# Designing a minibinder for a Streptomyces carboxymuconolactone decarboxylase family protein

The target is a Streptomyces protein of the carboxymuconolactone decarboxylase family, possibly one domain of it. Its site combines helical surfaces with loops near both ends of the chain.

Target sequence: MTQRLNLYKAAPDIYKATLALSQQVGQGIDPGLKYLMELRASQINKCAFCIDMHTKDARHHGETEERISLVAAFDEADEFFSEKERAALAFTEAVTVLTDGHVPDAVYERVAKHWTEQEIAQLIGIIAVINTWNRFNVSARTPGGHYKPGQYA

Starting binder, 91 residues: SEEEEAEAKFRELLEEFIETLEEIFEEFADDPDLFEKLIDVELVRKYSFDQLKEYHRQLMIMFEQLFEPEEAEEAKERLSEVMRRIVRVMQ

Backbone model:
């Protein structure tokens, strides 16, 4: 057995509040970039369910296999990611792995060159929310591999 | 105008979405209060189309966690049928 806890039944109010927060983050941010940020954070946190979901959602929205595959090494792939995107992805990594140097000034300055303060707040929101979902699913051992995207298309 | 008609139809179908969601919980949830604990109906009524698309995705995940596999598949299809009608109006 791979799943150990059903947090929806055990703590429905927590999921209700988290769903509400999820609806507030990422406003004005390109959905394609949001999926890639979510995928990258999920890879770092080793959340199989989240990697499965965000990979399939990105692909369903037209993301290329190259960008999906290269997101883990985005800074070495400038032909596939704009500097604006790479800045946001570097920020995603720093905010996800806080115990390894927090958010270095260079990373923040890089994102501030391409993103307004309001947009940076939305990027932080995206990263915080995906890290929250990652922790829920990893703690519960939610299995990955079975997500089906685009059920209303 | 066409935009005003689409928005009015969206709001009408959104109410149907909420009603269908409530019926799903009534039929499949083993806790009679689970709908109220998990679903903020007043907030959902205020969702834009983009927000509703994200919410529907989250509900597909929730159904798999809450219901037996056969029930989860039926719940997903019933709600997705309403969502597809909304998508057609908003295209």
């Amino acid at each position: 057995m791979t799943q150990r806890l059903n947090l929806y039944k055990a703590a429905p109010d927590i999921y209700k509040a988290t769903l509400a927060l999820s609806q507030q983050v990422g406003q004005g941010i390109d959905p394609g970039l949001k999926y890639l940020m979510e995928l990258r954070a999920s890879q770092i946190n080793k959340c199989a369910f989240c990697i499965d979901m965000h990979t399939k959602d990105a692909r369903h929205h037209g993301e290329t296999e190259e960008r999906i595959s290269l997101v883990a090494a985005f800074d070495e792939a400038d032909e596939f990611f704009s500097e604006k995107e790479r800045a946001a992805l570097a920020f995603t990594e720093a905010v996800t792995v806080l115990t390894d140097g927090h958010v270095p000034d260079a990373v923040y300055e890089r994102v501030a060159k391409h993103w307004t303060e309001q947009e940076i707040a939305q990027l932080i929101g995206i990263i915080a929310v995906i890290n929250t979902w990652n922790r829920f699913n990893v703690s519960a051992r939610t299995p990955g591999g079975h997500y089906k995207p685009g059920q209303y298309a | 105008s066409e935009e005003e008609e689409a928005e009015a139809k969206f709001r009408e179908l959104l109410e149907e979405f909420i009603e269908t969601l409530e019926e799903i919980f009534e039929e499949f949830a083993d806790d009679p209060d689970l709908f109220e604990k998990l679903i903020d109906v007043e907030l959902v009524r205020k969702y834009s189309f983009d927000q509703l698309k994200e919410y529907h995705r989250q509900l597909m995940i929730m159904f798999e966690q809450l219901f037996e596999p056969e029930e989860a598949e039926e719940a997903k299809e019933r709600l997705s049928e309403v969502m597809r009608r909304i998508v057609r109006v908003m295209q």

All structures and binding outcomes here are computed, not measured. Substitutions are always in the binder, and each variant is built on and compared with the best design so far.

## Around the target's K16 and Q23

Is E36I with Y55R predicted to bind better, worse or equally well? Worse. Position 36, in binder helix 2, keeps its backbone hydrogen bond to target K16. In helix 4, Y55 only grazes target L19 and Q23, while arginine rests against L19. A charge beside leucine may be unwelcome, but either substitution could be responsible.

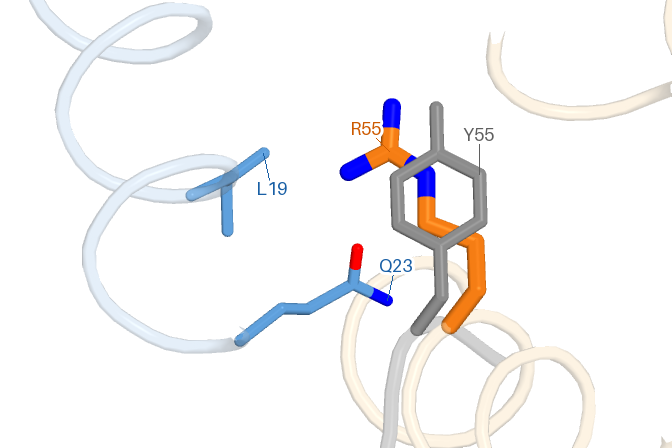
Y55R near target L19 and Q23, with the old side chain gray, the new one orange and target residues blue. Only one of the repeated predictions is pictured each time, with dashes for its possible hydrogen bonds; the text follows the consensus of the predictions, so the two can differ.

Is E54F bad news for predicted binding? No, it is good news. The helix 4 glutamate lies against target Q23; phenylalanine covers S22 too, and binder L38 gains contact with target Y8. The ring probably buries more surface without the cost of shielding a charge from water. E54F is carried forward.

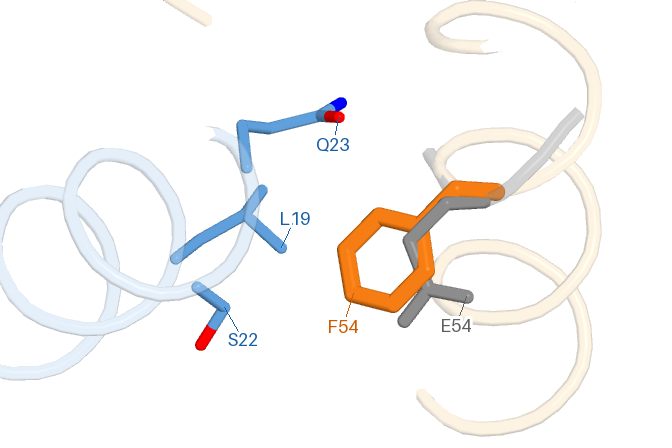
E54F with target L19, S22 and Q23.

## Helices 4 and 5 and the binder's periphery

Would K76S be expected to bind less well? No, about as well. Lysine and serine at this helix 5 position both merely brush target Q151, so there seems little to lose. K76 stays.

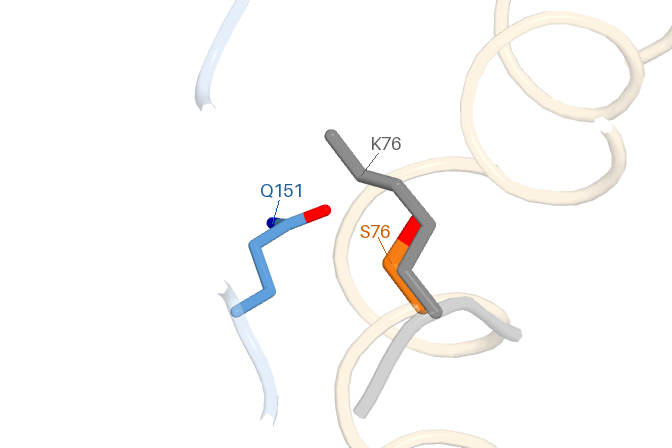
K76S beside target Q151.

Is E36D with F54Y likely to make the binder stickier? No, predicted binding is about unchanged. Aspartate preserves the backbone bond to target K16. Tyrosine adds target L19 to the ring's contacts with S22 and Q23, while binder M60 loses target Q151. Either ring seems acceptable, and neither substitution is kept.

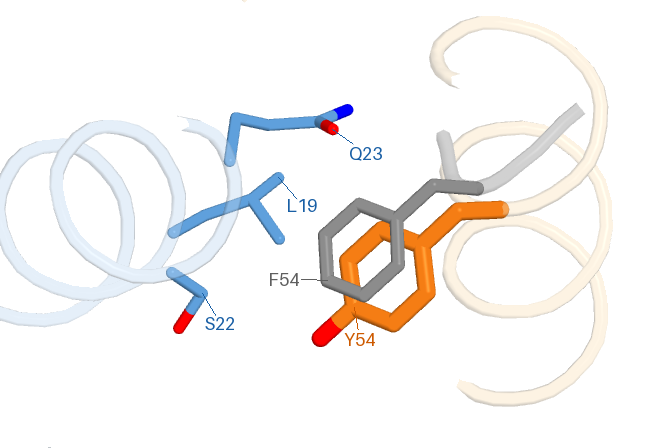
F54Y with target L19, S22 and Q23.

Is the variant with I39V and K76Q predicted to bind more strongly? Yes, it appears to, and both are kept. Loop position 39 still only skims target K16, but glutamine 76 hydrogen-bonds to target Q151, and binder F54 reaches target L19. An amide pairing that neither lysine nor serine makes is a plausible cause, though I39V may contribute.

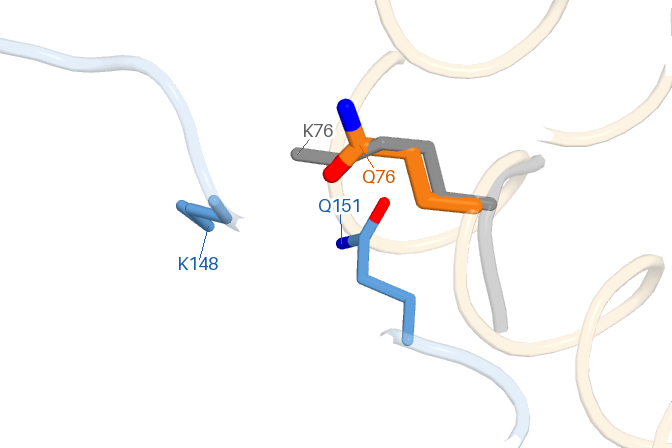
K76Q with target K148 and Q151.

Does E26R give a better, worse or equivalent binder in the model? An equivalent one. Neither residue at this helix 1 position makes lasting contact with the target, which probably explains why reversing the charge matters so little. E26 stays.

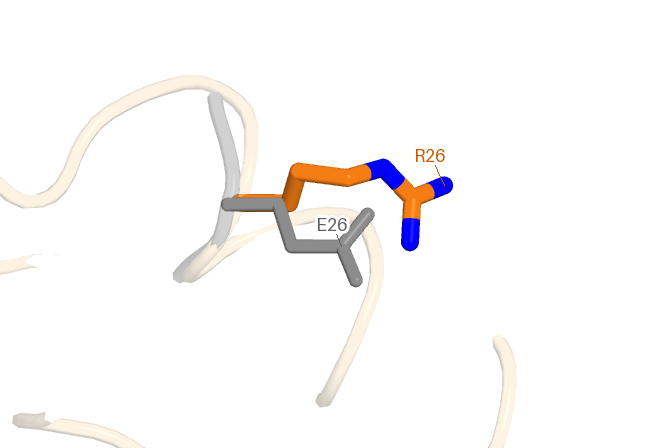
E26R, with no target residue close enough to draw.

## The target's first helix and C-terminal loop

Do L38M and R84T together spell trouble for predicted binding? Yes, it is far worse. In helix 2, methionine meets the same target residues as leucine: Y8, P12 and Y15. In helix 5, R84 hydrogen-bonds to the backbone of target Q151 and lies against Y152, whereas threonine hardly reaches Y152 and A153.

Binder H56 and M60 also lose target Q151, and L66 loses target K9, despite gains elsewhere. A loosened hold on the C-terminal loop is a likely cause, although R84T is not tested alone.

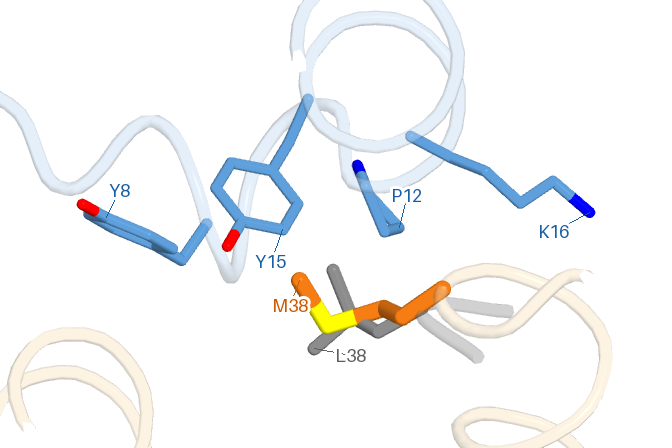
L38M with target Y8, P12, Y15 and K16.

Would E64Q bind less well in the model? No, about as well. The helix 4 glutamate lightly touches target H146 and K148, and glutamine just H146. The charge seems to add little in this design, and E64 stays.

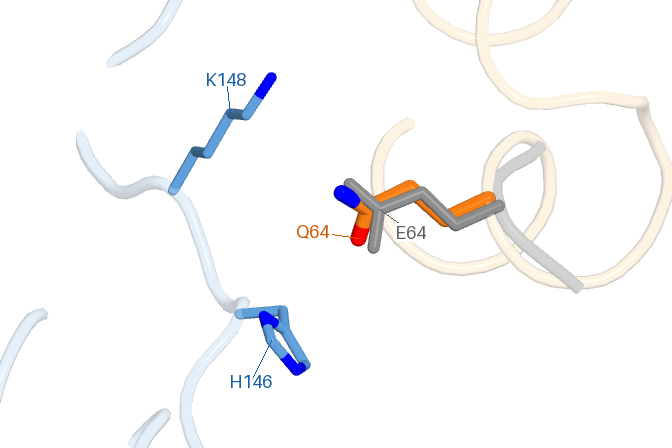
E64Q near target H146 and K148.

Are K37E and L66F likely to make the binder stickier? No, it is predicted to be far less sticky. In helix 2, glutamate keeps the backbone bond to target K16 but gives up lysine's contact with P12. In helix 4, phenylalanine meets target Y8 and K9 as leucine does, yet binder L38 loses Y8. The ring may crowd this patch, or glutamate may suit P12 poorly; the pair cannot tell us which.

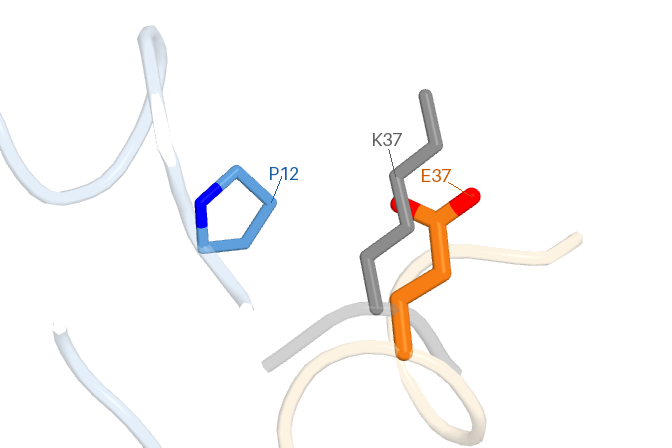
K37E beside target P12.

## The middle of helix 4

Is the variant with H56V and Q58V predicted to bind more strongly? No, it appears far weaker. H56 nestles against target Q151 and Y152, while valine has no stable contact. Binder K53 also loses target Y152, and R84 loses its bond to the target Q151 backbone. Valine 58 adds target Y15 to glutamine's contact with L19. The C-terminal loop again seems to slip, though the valines, poor helix formers, might also unsettle helix 4.

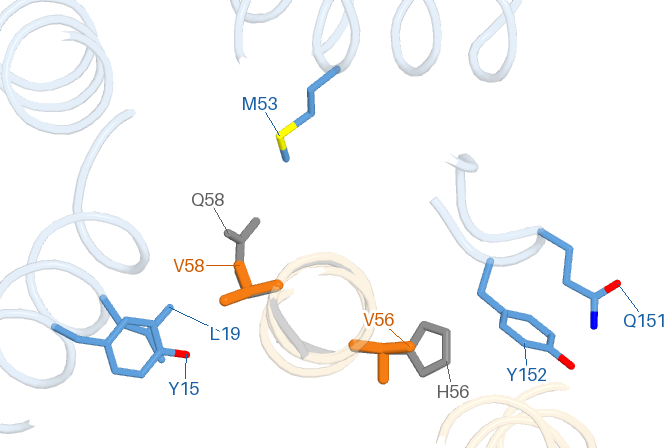
Q58V and H56V with target Y15, L19, M53, Q151 and Y152.

How does E36L with R57F compare in predicted binding: better, worse or equivalent? Far worse. Leucine retains the backbone bond to target K16. Phenylalanine, however, cannot replace the salt bridge from binder R57 to target D57, and only grazes target Y147. Binder H56, M60 and R84 all lose contacts with target Q151. The missing charge pair is the likelier cause, without being isolated.

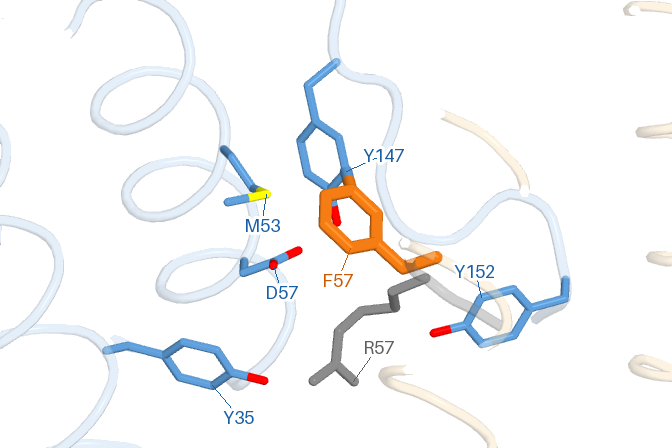
R57F with target Y35, M53, D57, Y147 and Y152.

Is I61M bad news for modelled binding? Yes, it is worse. Both side chains sit against target F49, M53 and Y147, so the contacts do not explain the drop. Perhaps branched isoleucine fits this hydrophobic patch more snugly than flexible methionine.

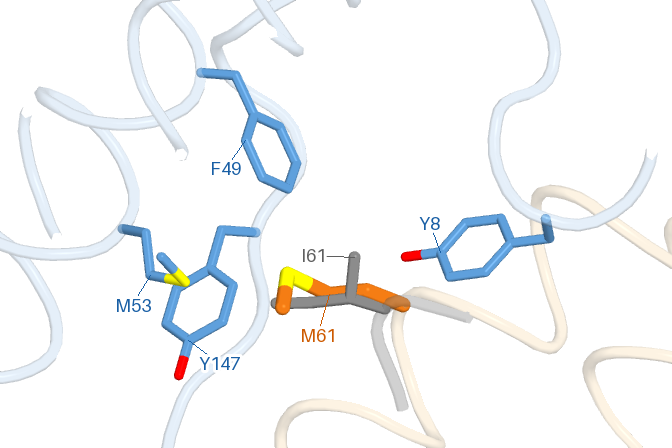
I61M with target Y8, F49, M53 and Y147.

## Along helix 4 and back to helix 2

Would K37A with Q65R be expected to bind less well? No, about as well. Alanine keeps the contact with target P12 and the backbone bond to K16, suggesting that lysine's charge is dispensable. At helix 4 position 65, arginine loses glutamine's hydrogen bond to target Q3 but retains the backbone bond to N6 and contact with Y8. Neither substitution is kept.

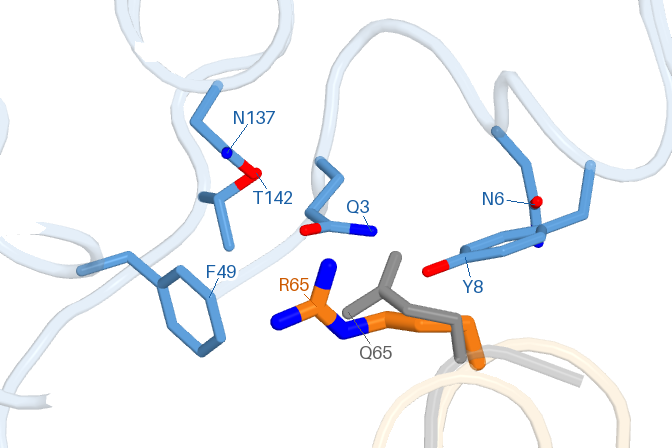
Q65R with target Q3, N6, Y8 and F49.

Are K53L and Q58H likely to make the binder stickier? Yes, it is predicted to be stickier, and both are kept. These helix 4 positions retain their partners, target Y152 for 53 and target L19 for 58. Leucine may suit the tyrosine ring better, and histidine may offer L19 a broader face, but neither is tested alone.

Binder Q76 now hydrogen-bonds to target K148 and leans on Q151. Binder R57 gains a bond to target Y35, though that also appears in several variants predicted to be far weaker.

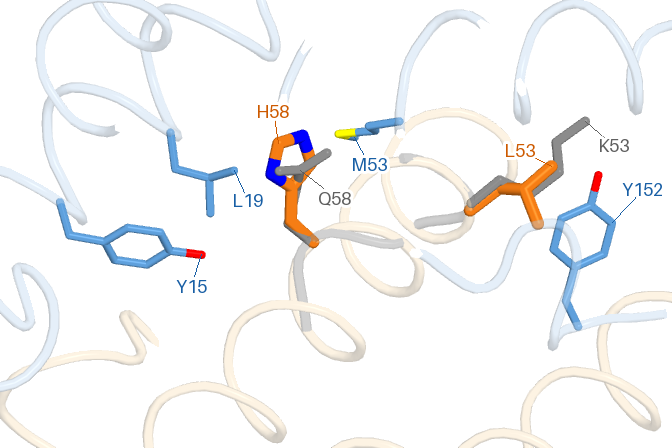
Q58H and K53L with target Y15, L19, M53 and Y152.

Is the variant with D30W and K37W predicted to bind more strongly? No, it appears weaker. At loop position 30, tryptophan trades a salt bridge with target K9 for simple contact. Tryptophan 37 keeps lysine's interactions with target P12 and K16. Binder L66 loses target K9, and Q76 no longer leans on target Q151. The lost charge pair may matter, as may the added bulk.

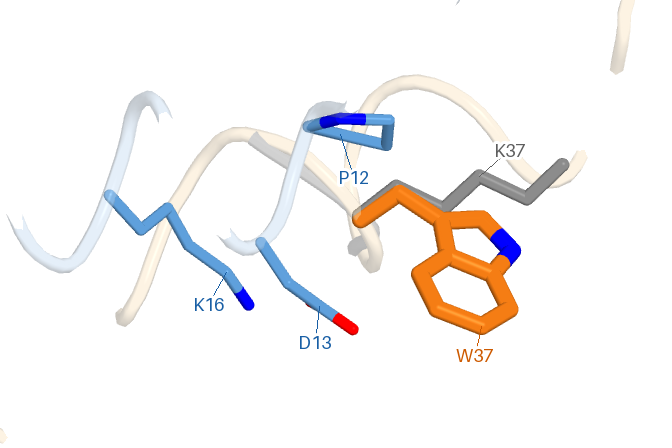
K37W with target P12, D13 and K16.

## What this target wants

The best design overall carries I39V, K53L, E54F, Q58H and K76Q. It is predicted to bind far better than the start, with a confidently modelled interface.

Final sequence: SEEEEAEAKFRELLEEFIETLEEIFEEFADDPDLFEKLVDVELVRKYSFDQLLFYHRHLMIMFEQLFEPEEAEEAQERLSEVMRRIVRVMQ

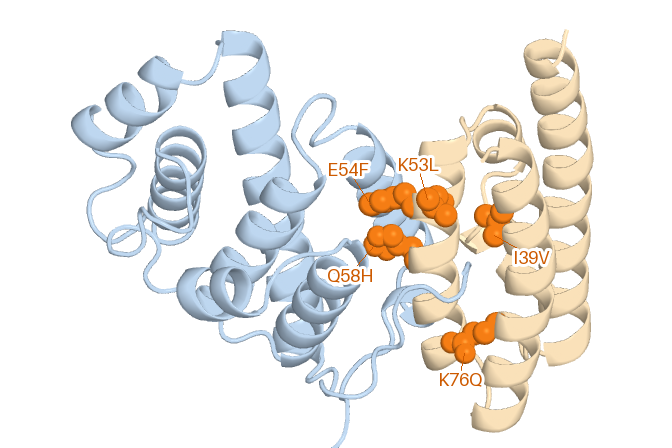
The final complex, with the target pale blue, the binder pale orange and side chains that differ from the start as orange spheres.

The predictions favor an interface centered on binder helix 4. They favor an aromatic ring at 54 over target L19, S22 and Q23, and isoleucine rather than methionine at 61 against target F49, M53 and Y147. These preferences rest on single substitutions.

The remaining evidence comes mostly from pairs. It favors binder H56 and R84 holding target Q151 and Y152, supported by leucine at 53 and glutamine at 76. It also favors Y55 and H58 beside target L19, leucines at 38 and 66 around target Y8, and salt bridges from binder R57 to target D57 and from binder D30 to target K9.

Binder positions 26, 64 and 65 appear tolerant of the substitutions tried. The changes to avoid, by these predictions, are shortening the side chains that hold the target's C-terminal loop, trading salt bridges for aromatic rings, and combining glutamate at 37 with phenylalanine at 66.